Client: What is the target, and where does the binder sit on it?

Consultant: It is VirB7, a putative type IV secretion system lipoprotein from the Bacteroidota/Chlorobiota group. A nanobody is modelled against a patch of its strands and adjoining loops. All structures here are computed, and each effect reflects a model's assessment of the interface rather than a measurement.

Client: Here are the sequences, numbered straight along each chain with no antibody scheme.

Target: MKRIIPAIFLMLLLTGCSRDLKAVYSNENGSPVKQGGAKPFTFEVYSELEIVKIRTYHWNDGKGSPAGDIILVGADGKERRRWNAEAKTGRNGVASAIWEAETGIILKPGRYSVKTSDDRTWSYNEASLGAGFTSIYTQK

Starting nanobody: QVQLVESGGALVQPGGSLRLSCAASGFTVRLEAMRWYRQAPGKEREWVAGMTPLDGYTSYEDSVKGRFTISRDDARNTVYLQMNSLKPEDTAVYYCNVDILGLYWGQGTQVTVSS

Structure prediction before any mutation:
């Protein structure tokens, strides 16, 4: 049985960028999650910021959720960008429990919200203050 | 430079009250989700209470509901935790928290509930 990591490891060394992601906003936590009505995840940008990935969590009582869209909304309530997310397997092997978008955009200072096309399956809890579990990454 | 400075921790008797303060600088508390956490000896840090930006919706961990109240003073850029009906199991270091390009924590303030 052979491990198949050499090419992936080499690519990370050559590109550097995928290995160096930093979560700059995240409301994920270890408390039990709920579904059925997550609120948007709102955050403030204080200086120009490039974001390269947004991840949302959709455990949905162990069923996952087929990937839909991840949507970035400005302070005026208008959609800035929409991405078709890629589904990923969650920590406990739950298929499609994670949605990810490669964003590659620069945000100006201001308030933003992340929404998903399926807030019914978007995980949240009281520690996330009712907002869906979201992680936003920059390169570094 | 984001900074959080907690204060107000003390030794109190069971049934007593304390108000913790979290003085913030480098950002506007009204615009951020603000949270209190606590860590008892030998345990993991656990979430206690939080407040949403702007509209100030509050949420609490089950064991403190009805006893603890999070609030903020926008003019002083300060968040509070009013703790009433304190119990020995509330003994912990209490931390204020914000997430702005990464998690920031204060130094913590010790609350000890003991006879």
């Amino acid at each position: 049985m052979k491990r198949i990591i050499p090419a992936i490891f080499l690519m990370l060394l050559l590109t550097g960028c995928s290995r160096d992601l930093k979560a700059v906003y995240s409301n994920e936590n270890g408390s039990p999650v709920k579904q059925g009505g997550a609120k948007p995840f709102t955050f403030e940008v204080y200086s120009e910021l490039e974001i390269v990935k947004i991840r949302t969590y959709h455990w949905n009582d162990g069923k996952g959720s087929p990937a839909g869209d991840i949507i970035l909304v400005g302070a005026d309530g208008k959609e800035r960008r929409r991405w078709n997310a890629e589904a990923k397997t969650g920590r406990n092997g739950v298929a499609s429990a994670i949605w990810e978008a490669e964003t590659g955009i620069i945000l100006k200072p201001g308030r933003y919200s992340v929404k998903t096309s399926d807030d019914r399956t978007w995980s949240y809890n009281e520690a996330s203050l009712g907002a869906g579990f979201t992680s936003i990454y920059t390169q570094k | 430079q984001v900074q959080l400075v907690e204060s107000g921790g003390a030794l109190v008797q069971p049934g007593g009250s304390l108000r913790l303060s979290c003085a913030a600088s480098g950002f506007t508390v009204r615009l951020e989700a603000m949270r209190w956490y606590r860590q008892a000896p030998g345990k993991e840090r656990e979430w206690v209470a939080g407040m949403t930006p702007l509209d100030g919706y509050t949420s609490y961990e089950d064991s403190v509901k009805g006893r603890f109240t999070i609030s903020r003073d926008d003019a002083r850029n300060t968040v509070y935790l009013q703790m009433n009906s304190l119990k020995p199991e509330d003994t912990a270091v209490y931390y204020c928290n914000v997430d702005i390009l990464g998690l920031y924590w204060g130094q913590g303030t010790q609350v000890t509930v003991s006879s």

What holds them together?

Consultant: In the binder's CDR1, E32 hydrogen-bonds to target Y46, and R35 reaches the target loop spanning E126 to L129. Framework W47 and CDR2 also meet that loop, while CDR3 lies along the target strand from V24 to S26. Each variant is compared with the parent sequence, meaning the best design so far.

Client: I'd welcome your opinion on whether G50→E pushes the binder's affinity up or down.

Consultant: Down, and steeply, in the prediction. G50 in CDR2 only grazes target L129, and with glutamate there the model finds no convincing pose. A larger, charged side chain may not fit beside that leucine.

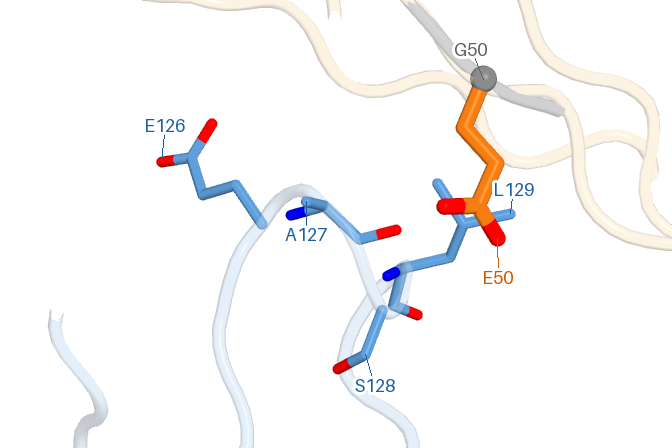
G50→E overlaid on the parent's pose near target E126 to L129, with the old residue gray, the new one orange and target residues blue. In every panel, a dashed line is a polar contact in that particular model; the discussion ignores those that don't recur across predictions.

Client: Verdict on M51→W, D99→F and L101→V together?

Consultant: Highly detrimental, by prediction. In the parent sequence, CDR2's M51 brushes target L129. In CDR3, D99 hydrogen-bonds to the backbone of target S26, while L101 pairs backbones with V24 and rests against V24 and Y25. The variant has no reliable placement. Phenylalanine cannot make the aspartate's bond, but any of the swaps could be responsible.

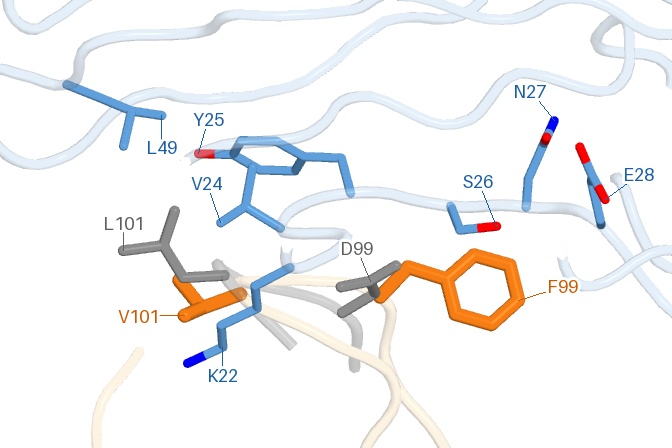
L101→V and D99→F beside target V24, Y25 and S26.

Client: What do L31→Q, L101→F and G102→M do to the strength of the complex?

Consultant: They are expected to weaken it greatly. L31 in CDR1 lightly touches target E44, Y46 and R111, and G102 in CDR3 skims V24. No dependable pose remains. Extra bulk at 101 and 102 might disrupt the pairing with the target strand, though the CDR1 swap could matter as much.

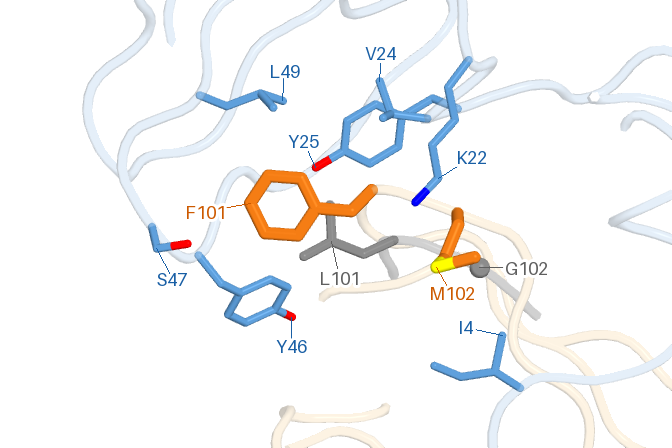
L101→F and G102→M near target V24, Y25 and L49.

Client: Does L54→W push affinity up or down?

Consultant: Neither direction, the model suggests. Leucine and tryptophan at this CDR2 position both lie against target R111, and binder S59 picks up contact with L129. An indole can stack on arginine, but here it seems to offer nothing beyond leucine, so L54 stays.

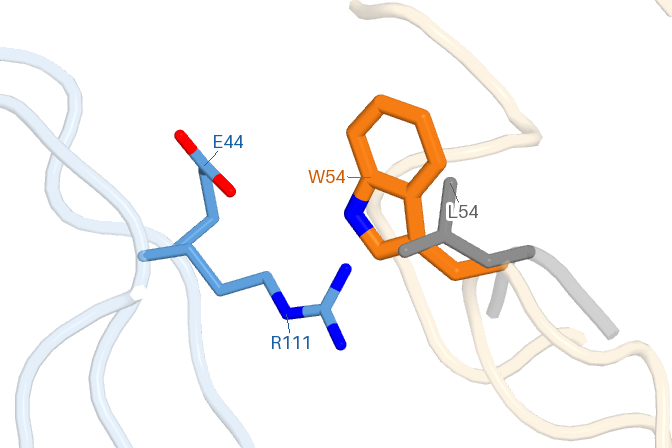
L54→W next to target E44 and R111.

Client: Verdict on R35→T?

Consultant: Predicted to be detrimental. R35 hydrogen-bonds to the backbone of target A127 and leans on L129, whereas threonine keeps no consistent contact. It is probably too short to reach that loop.

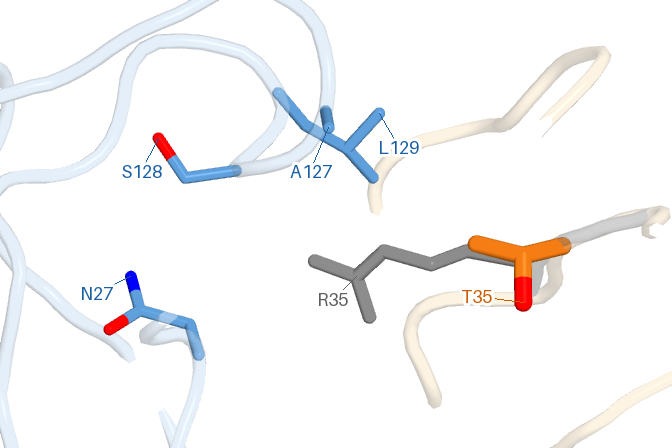
R35→T facing target A127, S128 and L129.

Client: What does G102→E do to the complex?

Consultant: It strengthens it greatly, in the prediction. Like glycine, the glutamate only skims target V24, so its own contacts do not explain the gain. Elsewhere, binder S59 settles against target E126 and L129, which may reflect better seating overall. E102 joins the parent sequence.

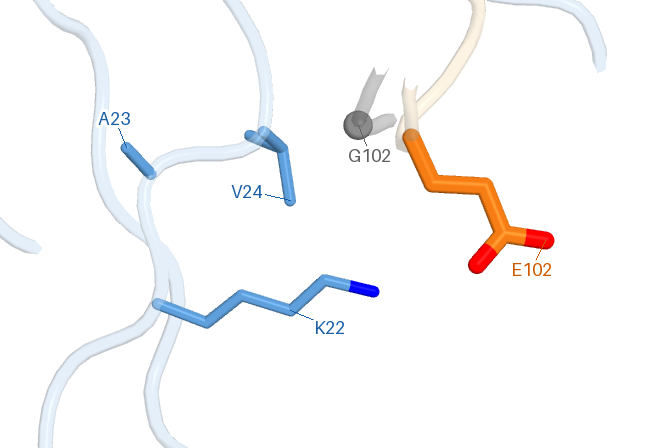
G102→E beside target K22, A23 and V24.

Client: Your opinion on E32→S, Y57→N and D99→E: affinity up or down?

Consultant: Predicted affinity drops sharply, and no trustworthy pose emerges. In the parent, E32 bonds to and lies against target Y46, CDR2's Y57 covers L129, and D99 bonds to the S26 backbone. Serine shortens the reach, asparagine removes a ring, and glutamate moves the carboxylate outward. Their separate costs are unknown.

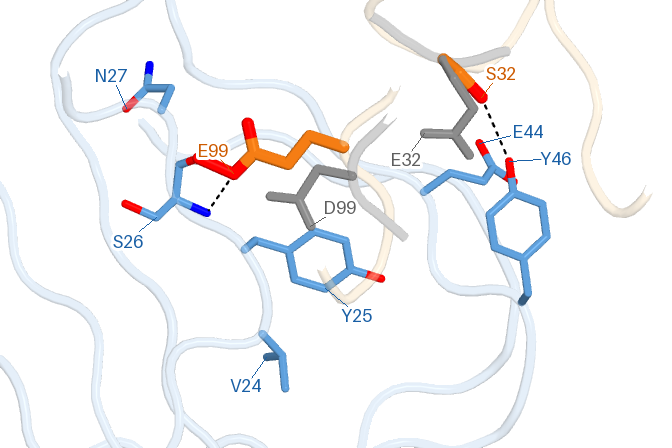
D99→E and E32→S near target S26 and Y46.

Client: Verdict on R35→Q, Y57→I and L101→G?

Consultant: Severely detrimental, as modelled, with no credible docking. The parent's R35 and Y57 both meet target L129, and L101 now nestles against V24, Y25 and L49. Glycine removes that hydrophobic side chain and could loosen the backbone pairing, though the simultaneous changes beside L129 may contribute too.

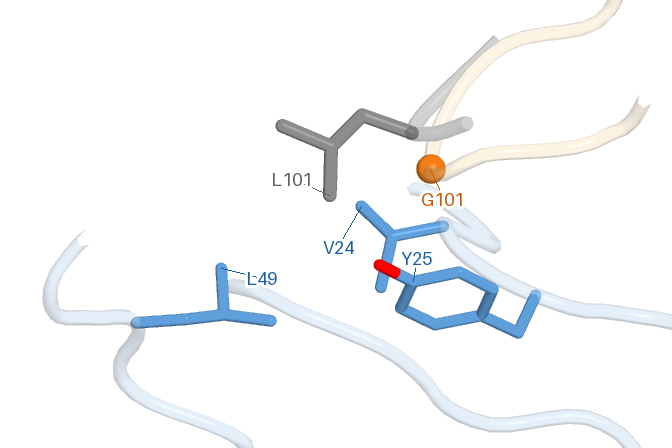
L101→G overlaid on the parent's pose by target V24, Y25 and L49.

Client: What does T52→I do to binding strength?

Consultant: The prediction is much weaker binding. T52 in CDR2 sits against target L129, and with isoleucine the model cannot settle on a pose. Although a hydrophobic residue might seem suited to a leucine neighbor, this spot may need something small or polar.

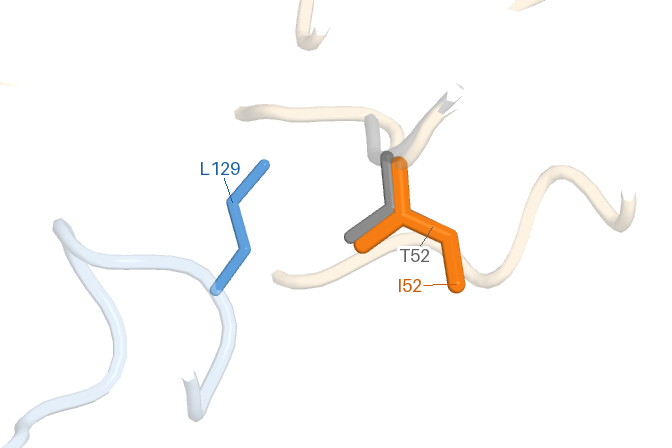
T52→I against target L129.

Client: Would G50→D send affinity up or down?

Consultant: Far down, by the model's estimate. Glycine's faint contact with target L129 again gives way to an unresolved complex. Aspartate is shorter than glutamate yet fares similarly, suggesting little room for a side chain, poor tolerance of negative charge, or both.

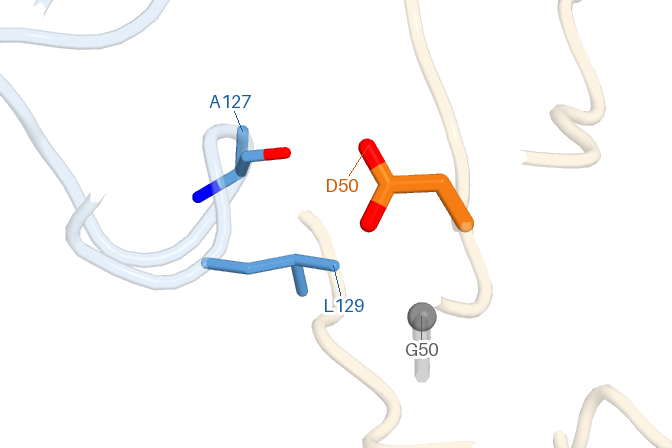
G50→D near target A127 and L129.

Client: Verdict on L31→F?

Consultant: Computed to be very detrimental. In the current parent, L31's backbone hydrogen-bonds to target R111. Phenylalanine loses that bond and only brushes E44, Y46 and R111. Binder P53 also loses its packing on R111, and S59 its packing on E126. The ring may displace the loop enough to unsettle distant contacts.

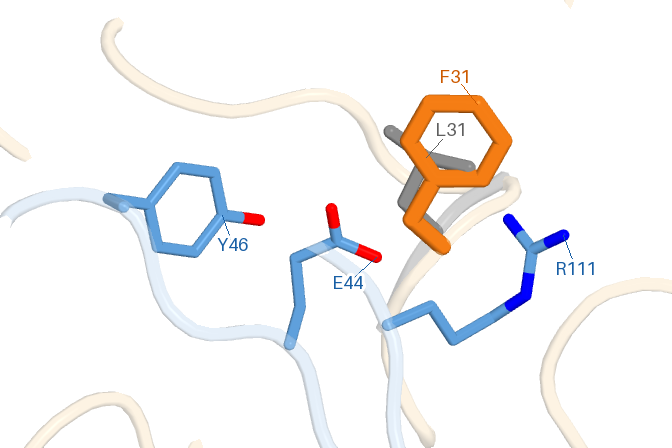
L31→F among target E44, Y46 and R111.

Client: How do E32→L, M51→Q and Y57→V affect the strength of the complex?

Consultant: They weaken it heavily in the model, leaving no convincing arrangement. Leucine cannot reproduce E32's hydrogen bond to target Y46. Valine offers less surface than Y57 to L129, which M51 only grazes. The missing bond is a plausible cause, but this variant does not isolate it.

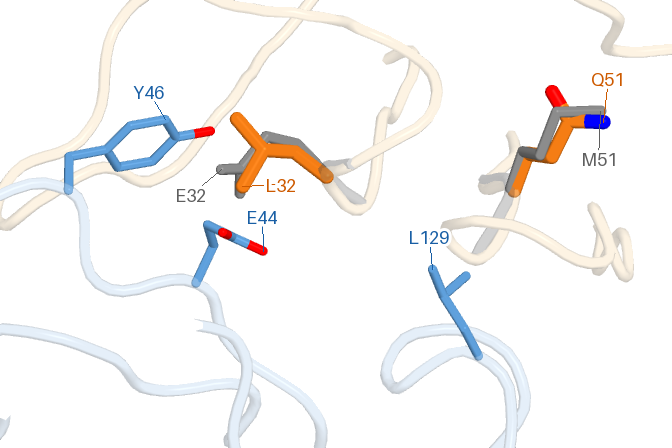
E32→L and M51→Q overlaid on the parent's pose near target E44, Y46 and L129.

Client: I'd welcome your view on whether Y57→D, S59→Y and I100→V move affinity up or down.

Consultant: Up, by a large predicted margin. D57 trades packing on target L129 for a salt bridge with K39. S59 in CDR2 had hydrogen-bonded to target E126; Y59 instead bonds to K39 and the L129 backbone while spreading across E126, L129 and G130. V100 in CDR3 keeps isoleucine's contact with Y46.

Binder E102 also gains a salt bridge with target K22, while binder K65 loses one with E126. The tyrosine may take over covering the loop as the aspartate engages the lysine, but the credit belongs to the set. All three swaps enter the parent sequence.

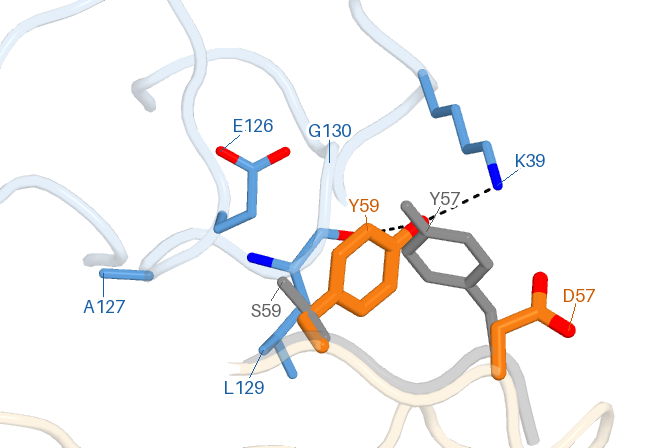
S59→Y and Y57→D with target K39, E126, L129 and G130.

Client: Verdict on R35→Y, V100→I and L101→V?

Consultant: Neutral, as predicted. Y35 gives up arginine's bond to the target A127 backbone but still reaches L129, which threonine could not, so reach may matter more than charge. I100 still meets Y46. V101 loses L49 but retains the V24 backbone pairing and its packing on V24 and Y25. Opposing effects could be cancelling, and the parent is unchanged.

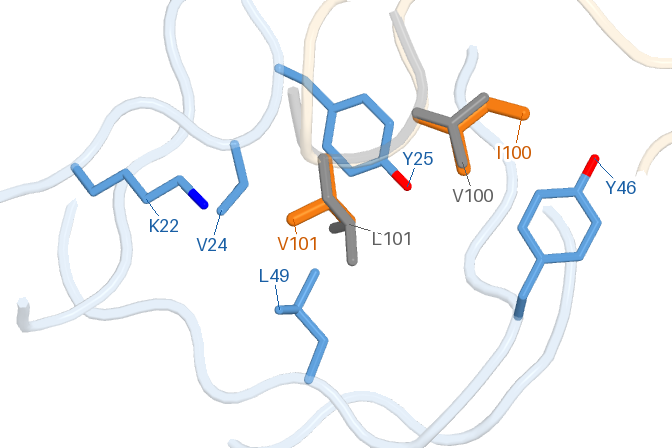
L101→V and V100→I near target V24, Y25, Y46 and L49.

Client: What do E32→Y, G50→S and D99→Y do to the complex?

Consultant: They should weaken it drastically, according to the model, which finds no secure pose. Bulky rings replace the carboxylates that bonded to target Y46 and the S26 backbone, and serine adds a side chain near L129. Crowding is plausible at any of these positions.

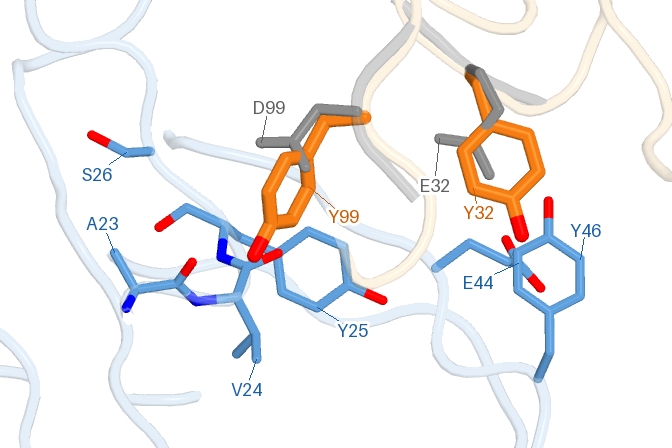
D99→Y and E32→Y overlaid on the parent's pose by target S26 and Y46.

Client: Do L31→Y, T52→D and Y59→R push affinity up or down?

Consultant: A long way down, in the computed comparison. Y31 rests on target E44 but lacks the backbone bond to R111. D52 keeps contact with L129 and forms a salt bridge with K39, as binder D55 now does too. R59 still lies on E126 and L129 and bridges to E126, but it loses tyrosine's hydrogen bonds and G130 contact and brings positive charge close to K39. The new salt bridges apparently cannot offset the losses, and the ring at 31 echoes the earlier phenylalanine.

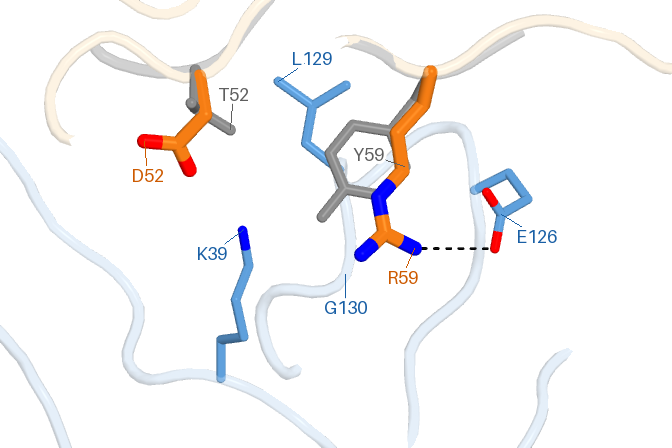
Y59→R and T52→D around target K39, E126 and L129.

Client: Verdict on P53→Q?

Consultant: Neutral, the prediction says. P53 in CDR2 lies against target R111, whereas glutamine contacts T42 and hydrogen-bonds to its backbone. Binder W47 gains contact with target L129, and D99 with Y25, but L31's bond to R111 disappears. It looks like an even exchange, so proline stays.

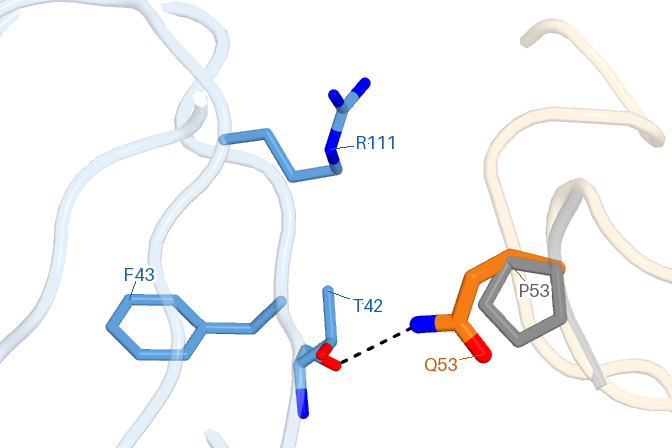
P53→Q near target T42, F43 and R111.

Client: Which design comes out best overall?

Consultant: The one carrying Y57→D, S59→Y, I100→V and G102→E. Its interface is modelled confidently, and its predicted binding is far better than the starting nanobody's.

Final sequence: QVQLVESGGALVQPGGSLRLSCAASGFTVRLEAMRWYRQAPGKEREWVAGMTPLDGDTYYEDSVKGRFTISRDDARNTVYLQMNSLKPEDTAVYYCNVDVLELYWGQGTQVTVSS

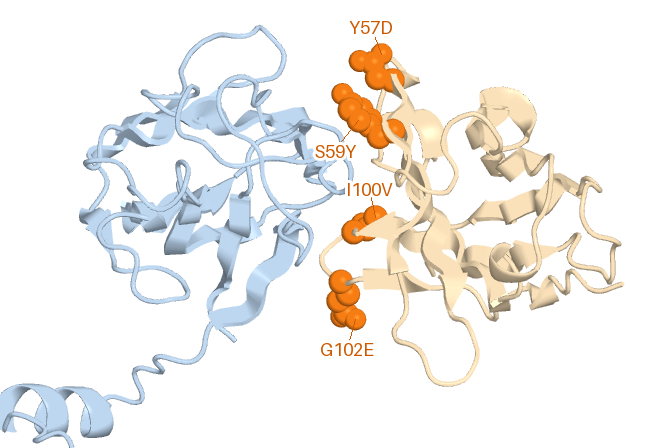
The whole final complex, with the target pale blue, the binder pale orange and the side chains changed from the start as orange spheres.

Client: So what does this target want from a binder?

Consultant: The predictions favor a CDR3 that pairs backbones with target V24, with an aliphatic residue at binder 101 against V24 and Y25 and valine or isoleucine at 100 against Y46. They favor acids facing the target's lysines: E102 for K22 and, as part of a combined change, D57 for K39.

The target loop around L129 appears to want broad coverage, supplied by binder Y59, W47, a compact T52 and a long side chain at 35. Binder E32 and D99 provide hydrogen bonds to target Y46 and S26 and seem worth keeping, although neither is ever changed alone. Binder L31, P53 and L54 meet target R111, with some latitude at 53 and 54.

The predictions argue against acids in place of G50, isoleucine at 52, a short side chain like threonine at 35 and an aromatic ring at 31. Less certainly, they also disfavor positive charge at 59, close to the target's K39.